An antibody that covers a charged protein surface must pay for the water it displaces, with hydrogen bonds, opposite charges and a close fit. That is the problem posed by this site on the archaeal sulfur reduction protein DsrE, where acidic side chains mingle with lysines and nonpolar patches.

Target sequence: MTKKIIVIVTQPPYGKEEAYGAIPLASAQTAVDNEAEVIFVSGGVHSVVKGQQTGYGSPAVWKKDVPSIENEIKEHLDIVNFYVVDSYLKKRGISDNEIIEGVKKITLSNLTDKILESDVTLVF

Starting antibody Fv: VH: EVQLQESGPSLVKPSQTLSLTCSVTGDSDTHGALSWIRKFPGNKLEYMGYILTSGINRYHPSLKSRISITRDTSKNQYYLQLNSVTTEDTATYYCARRQLKYWGQGTSVTVSS VL: DIVLTQSPATLSVTPGDSVSLSCRASQSVDDFLHWYQQKSHESPRLLIKYASTLVSGIPSRFSGSGSGTDFTLSINSVETEDFGMYFCQQSQLKMKTFGGGTKLEIK

In silico complex, binder last:
């Protein structure tokens, strides 16, 4: 039976691994025939903004050896559903045209429903 | 602009292996899945599976025992191999990219003696 | 697992008519439903993504609506180049599935 796995990302993609770790974990679920969703909240919403310089570790390492979080999201759009909670975007002044295409905006109420309907919810 | 072109044999005998190539050009963004889809006589479309740049792939359950999707990054080519074909594998085969926005022209494959 | 049922199977119209094509999903796909046109001897062409978003370069006479299980593709004032097959496709599950198609033909 296919299970629904939700990965909630709370941390921004600037020098921290959490947003980067969420995507490979979600992707691995598809290799075992599960369905995976990644949902960006709080500081994590910065991951869905186009054209940013992102990474983890020292700045020199992430510029050379770590792909942008935008590229990681784009690579996985065909296999993972990506969502962002709208109220956190509004609080940060992030407009709709700044968001990576294919990431769907949801409400806090929608997030609650997704958590209650999931088989596993992980927080990064 | 992304351009995709399928190539391979148009006729394959039963029990043989069908091998197709998808050549991708014009794609400055190398990210995203490359998908294989086939259209049977009678207009039924079947999603066969995909491969990511990382090599992660996933196959339709009915094909899982006899399908292989691979790539050669140096040539920007993707390969479909379908083993032990029968006449039921007669179809037009497509490769597609970017959430199935870009499709190749398709290649018609007949499985017959 | 997600079955998409398209109706009608064939729709015969005169150019200038306005038409609606139906796609019904066996379970909710939220708005992860996309519409394609396929003319004879051509590859599928994406028209509408995410239920209602018109793809760049597609004429504005095409529009999509619906969410959950019931979806509609509308063509306002059909033109002669619009005749062909129309398919819906879901991506809520990443092993994607397609509907059986609606043939739009000249009356």

Every structure and outcome here comes from a model's prediction, not from an experiment. Numbering is sequential along each chain. Antibody residues are marked VH or VL, and unmarked residues belong to the target. Each design is built from and compared with the current lead, initially the starting Fv.

Problem: Are VH Asp29Phe and VH Arg98Gly together expected to enhance or reduce affinity?

Solution: Neither is expected, so the lead stands. VH position 29, in CDR-H1, makes no steady contact with either side chain. VH Arg98, in CDR-H3, only grazes Asp78, so glycine gives up little, although neighbouring VH Gln99 loses a hydrogen bond to Asp78.

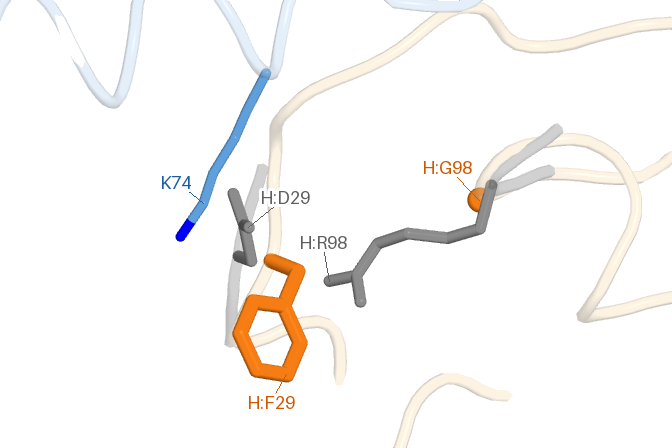
VH Arg98Gly and VH Asp29Phe are shown with Lys74, with old side chains gray, new ones orange and target residues blue. The close-ups each come from a single predicted structure, whose polar contacts are dashed; the description keeps to bonds found in a majority of the models.

Problem: Could VL Phe32Tyr with VL Leu93Lys boost predicted binding?

Solution: No, it likely stays level, and neither is kept. In CDR-L1, VL Phe32 rests against Asn81, Tyr83 and Lys104; tyrosine adds a hydrogen bond to Tyr83 but leaves Lys104. In CDR-L3, VL Lys93 adds a salt bridge to leucine's contact with Glu35. Lost VH contacts with Thr30 and Ile79 may offset these gains.

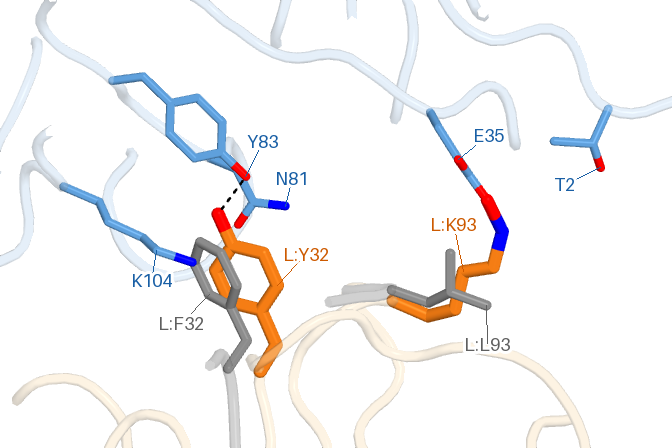
VL Phe32Tyr and VL Leu93Lys are shown with Glu35, Asn81, Tyr83 and Lys104.

Problem: What would you expect from VH Gly32Ile with VL Lys94Arg?

Solution: Expect weaker binding, so both are dropped. VL Lys94, in CDR-L3, lies along Asp78 to Asn81, whereas arginine turns toward Thr30 and pairs with Asp33 and Glu35. In CDR-H1, isoleucine presses on Lys74 where glycine hardly touched the target, and adjacent VH Ala33 loses its backbone hydrogen bond to Asp78. The added bulk may displace that loop.

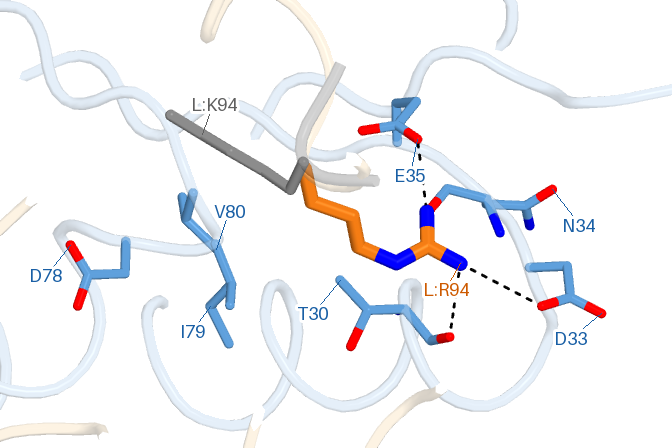
VL Lys94Arg is shown with Thr30, Asp33, Glu35, Asp78 and Ile79.

Problem: Do VL Phe32Tyr and VL Tyr50Trp do anything to predicted binding?

Solution: Not really, and the lead is unchanged. VL Tyr32 again trades Lys104 for a hydrogen bond to Tyr83. In CDR-L2, the larger VL Trp50 keeps tyrosine's contact with Gly102 and also reaches Lys104. VH again loses contacts with Thr30 and Ile79, perhaps cancelling any benefit.

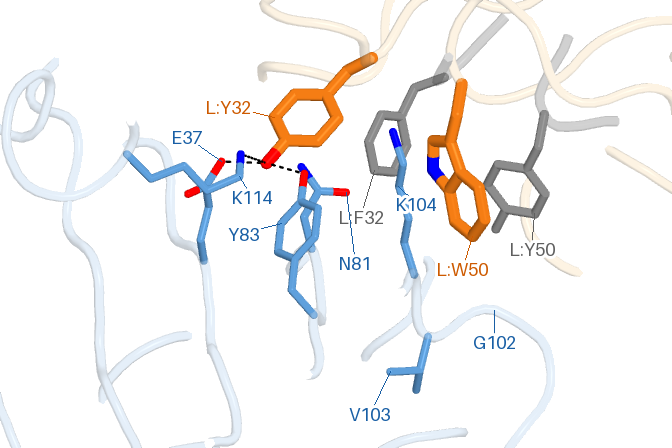
VL Phe32Tyr and VL Tyr50Trp are shown with Asn81, Tyr83, Gly102 and Lys104.

Problem: Sort VH Asp29Tyr with VL Phe32Trp into a predicted bin: stronger, weaker or no change.

Solution: No change is predicted, and neither is retained. VH Tyr29 merely brushes Lys74, where aspartate had no steady contact. VL Trp32 preserves phenylalanine's packing and hydrogen-bonds to Tyr83. This patch seems to accept different aromatic rings without rewarding an extra polar group.

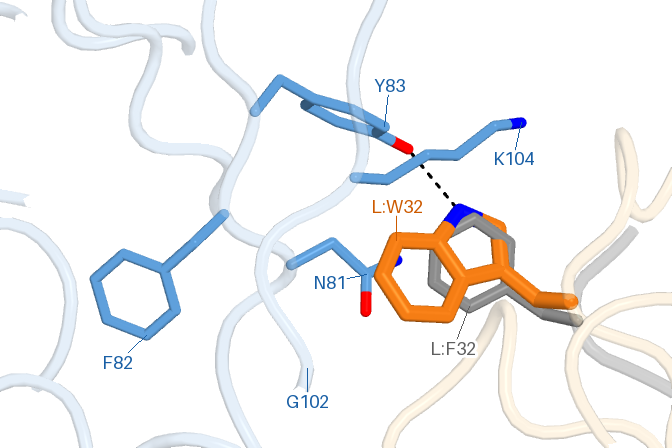
VL Phe32Trp is shown with Asn81, Tyr83 and Lys104.

Problem: Are VL Leu93Lys and VL Lys94Arg together expected to raise or lower affinity?

Solution: They are expected to raise it, and this design becomes the current lead. VL Lys93 forms a salt bridge with Glu35. VL Arg94 gives up lysine's hydrogen bond to Asn81, but keeps Ile79, bonds to the Thr30 backbone and pairs with Asp33. Positive charge plausibly suits this acidic patch. Each replacement appeared earlier without a gain, so the companion replacement evidently matters.

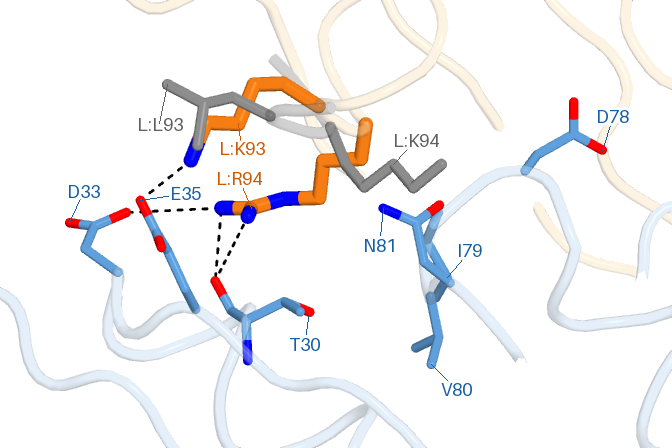
VL Lys94Arg and VL Leu93Lys are shown with Thr30, Asp33, Glu35, Ile79 and Asn81.

Problem: Could VH Ala33Leu with VL Lys96Leu strengthen predicted binding?

Solution: No, it likely weakens greatly, and both are discarded. In the lead, VH Ala33 sits against Asp78 and bonds to it through its own backbone, while VL Lys96, in CDR-L3, bonds to the Asp78 backbone. The model cannot place this design reliably, so its contacts are unknown. Crowding Asp78 while removing a hydrogen-bond donor is a plausible cause.

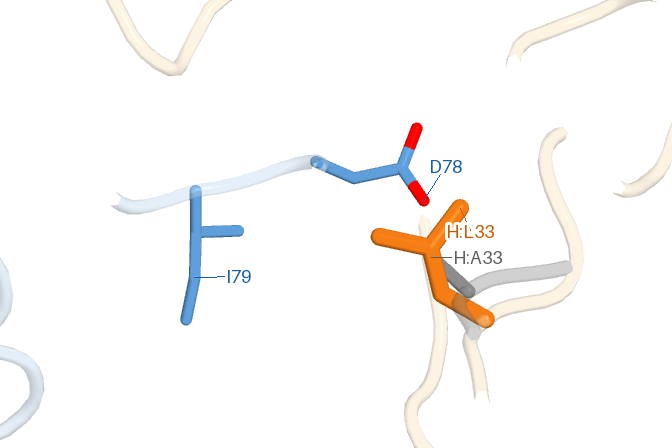
VH Ala33Leu is shown with Asp78 and Ile79, with the design laid onto the earlier lead's pose.

Problem: What would you expect if VL Asp30Glu and VL Gln92His were applied?

Solution: Expect stronger binding, probably, and both are carried forward. In CDR-L1, glutamate keeps aspartate's hydrogen bond to Tyr83, packs against that residue and reaches Lys114 for a salt bridge, despite nearing the like-charged Glu37. In CDR-L3, histidine retains the backbone bond to Asn81 but loses glutamine's side-chain bond. Glutamate's longer reach is the likelier explanation, though it is not tested alone.

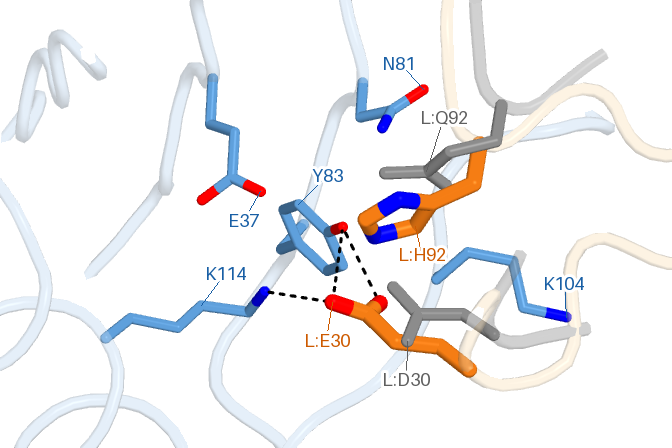
VL Asp30Glu and VL Gln92His are shown with Glu37, Asn81, Tyr83 and Lys114.

Problem: Do VL Glu30Asp and VL Arg94Lys affect predicted binding at all?

Solution: Yes, they weaken it in the model, so the lead holds. Aspartate still bonds to Tyr83 but loses the Lys114 salt bridge. Lysine returns to the stretch around Asp78 and Asn81, abandoning arginine's salt bridges with Asp33 and Glu35. Both replacements preserve charge, which suggests that reach and shape also count.

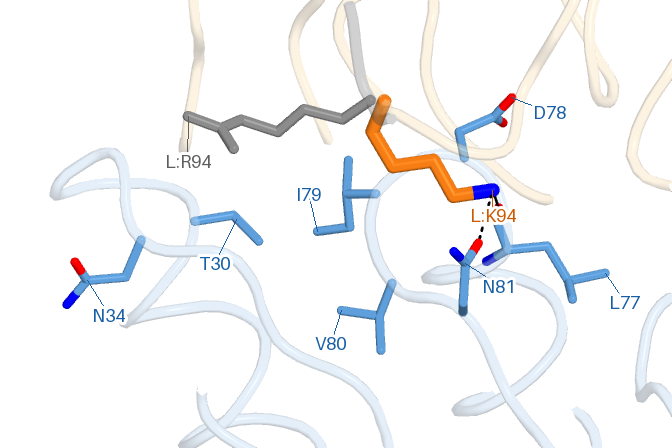
VL Arg94Lys is shown with Thr30, Asn34, Asp78, Ile79 and Asn81.

Problem: Is VH Gly32Ser with VL Phe32Ser predicted to bind more strongly, more weakly or the same?

Solution: The prediction is much weaker binding, and neither is kept. VL Ser32 hydrogen-bonds to Lys104 but cannot replace the ring's packing on Asn81, Tyr83 and Lys104. VH Ser32 lacks the backbone bond that glycine makes to Glu75 in the lead, and VH Ala33 again loses its bond to Asp78. Either replacement could contribute.

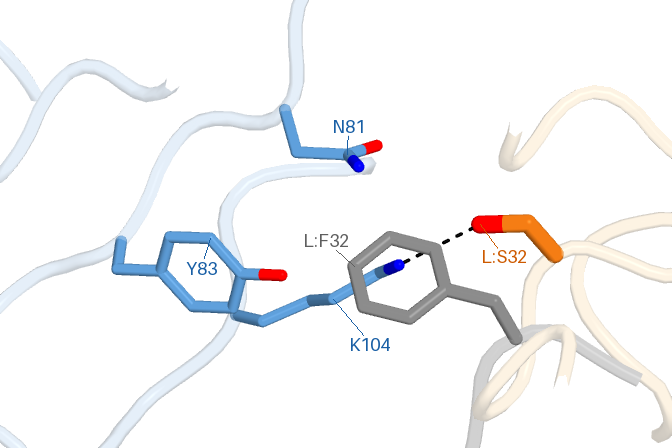
VL Phe32Ser is shown with Asn81, Tyr83 and Lys104.

Problem: Are VH Thr53Ser and VH Arg58Gly expected to enhance or reduce affinity?

Solution: They are expected to enhance it, giving a new lead. Both lie in CDR-H2. Serine keeps threonine's hydrogen bonds to Glu75 with less packing. Glycine surrenders arginine's bonds to the backbone of Thr30 and Ala31. Those losses do not explain the gain, but elsewhere VH Tyr50 regains Thr30, framework VH Lys64 pairs with Asp33, and VL Arg94 adds a backbone bond to Glu35. Removing a bulky cation may let these neighbours settle.

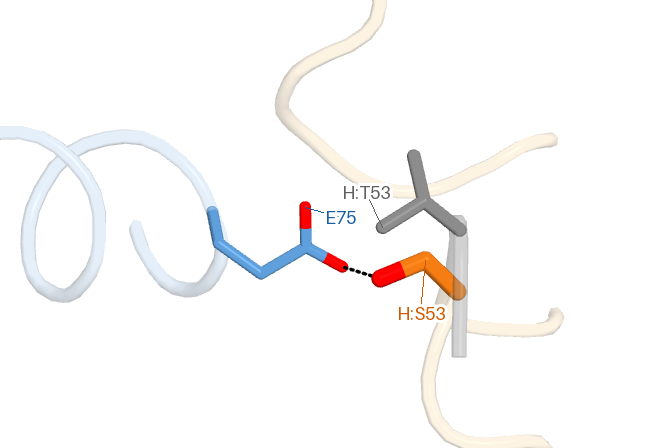
VH Thr53Ser is shown with Glu75.

Problem: Could VH Gly32Tyr with VH Ile56Asp improve predicted binding?

Solution: No, it likely reduces it, and the lead stays. Tyrosine lies against Lys74 and Leu77, but glycine's backbone bond to Glu75 disappears, as does the bond from VH Ala33 to Asp78. In CDR-H2, aspartate loses isoleucine's nonpolar contact with Ala31. Every side chain tried at VH position 32 accompanies that same loss at Asp78, suggesting that the loop needs glycine's compactness or flexibility.

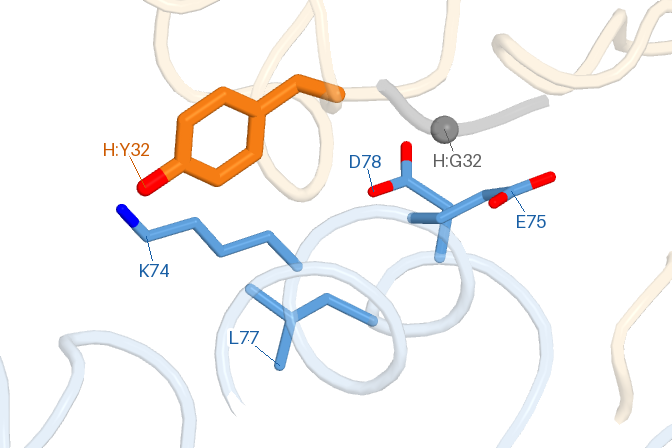
VH Gly32Tyr is shown with Lys74, Glu75, Leu77 and Asp78.

Problem: What would you expect from VL Asp31Asn with VL Phe32Tyr?

Solution: Expect roughly unchanged binding, so neither is adopted. In CDR-L1, asparagine still touches Lys104 but lacks aspartate's salt bridge. Tyrosine keeps Asn81 and Tyr83, while both it and VL Tyr50 lose Lys104. Contact with this lysine appears to matter little.

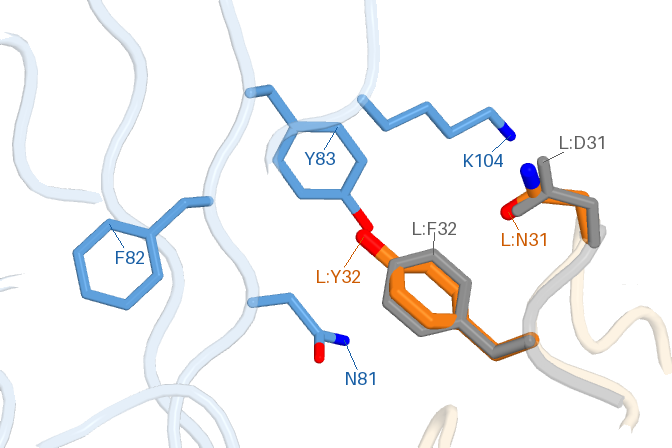
VL Phe32Tyr and VL Asp31Asn are shown with Asn81, Tyr83 and Lys104.

Problem: Do VL His92Leu and VL Lys96Leu do anything to predicted binding?

Solution: Yes, they are predicted to weaken it, and both are rejected. VL Leu92 keeps the backbone bond to Asn81, which needs no particular side chain. VL Leu96 cannot supply lysine's hydrogen bond to the Asp78 backbone, and VL Arg94 loses its hold on the Glu35 side chain. The missing lysine is the likelier cause, since both designs lacking it fare worse.

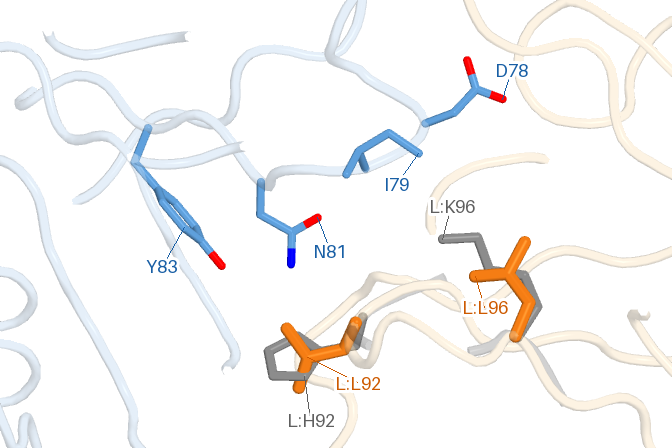
VL His92Leu and VL Lys96Leu are shown with Asp78, Ile79 and Asn81.

The best design overall is the lead that emerged with VH Thr53Ser and VH Arg58Gly, which also carries VL Asp30Glu, VL Gln92His, VL Leu93Lys and VL Lys94Arg. It has a confidently modelled interface and is predicted to bind far better than the starting Fv.

Final sequence: VH: EVQLQESGPSLVKPSQTLSLTCSVTGDSDTHGALSWIRKFPGNKLEYMGYILSSGINGYHPSLKSRISITRDTSKNQYYLQLNSVTTEDTATYYCARRQLKYWGQGTSVTVSS VL: DIVLTQSPATLSVTPGDSVSLSCRASQSVEDFLHWYQQKSHESPRLLIKYASTLVSGIPSRFSGSGSGTDFTLSINSVETEDFGMYFCQQSHKRMKTFGGGTKLEIK

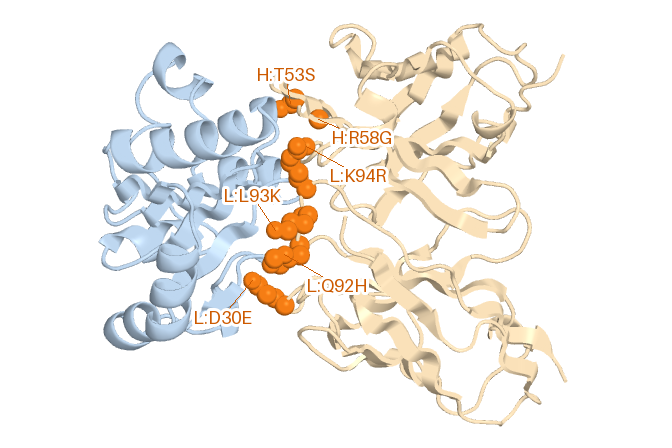
The whole final complex is shown with the target pale blue, the antibody pale orange and side chains that differ from the start as orange spheres.

The predictions favor a binder that fits closely around Glu75, Asp78 and Ile79, using glycine at VH 32, alanine at VH 33, a small hydroxyl side chain at VH 53, glutamine at VH 99 and lysine at VL 96. They favor positive charge facing Asp33 and Glu35, particularly arginine at VL 94 beside lysine at VL 93, with glycine at nearby VH 58. Asn81 and Tyr83 are best met by an aromatic ring at VL 32 and the backbone of VL 92, with glutamate at VL 30 reaching Lys114. Because replacements come in pairs, each preference is an inference. The predictions argue against enlarging VH 32 or VH 33, removing the VL 32 ring, putting an acid at VH 56, shortening the charged side chains at VL 30 and VL 94, or making VL 96 nonpolar.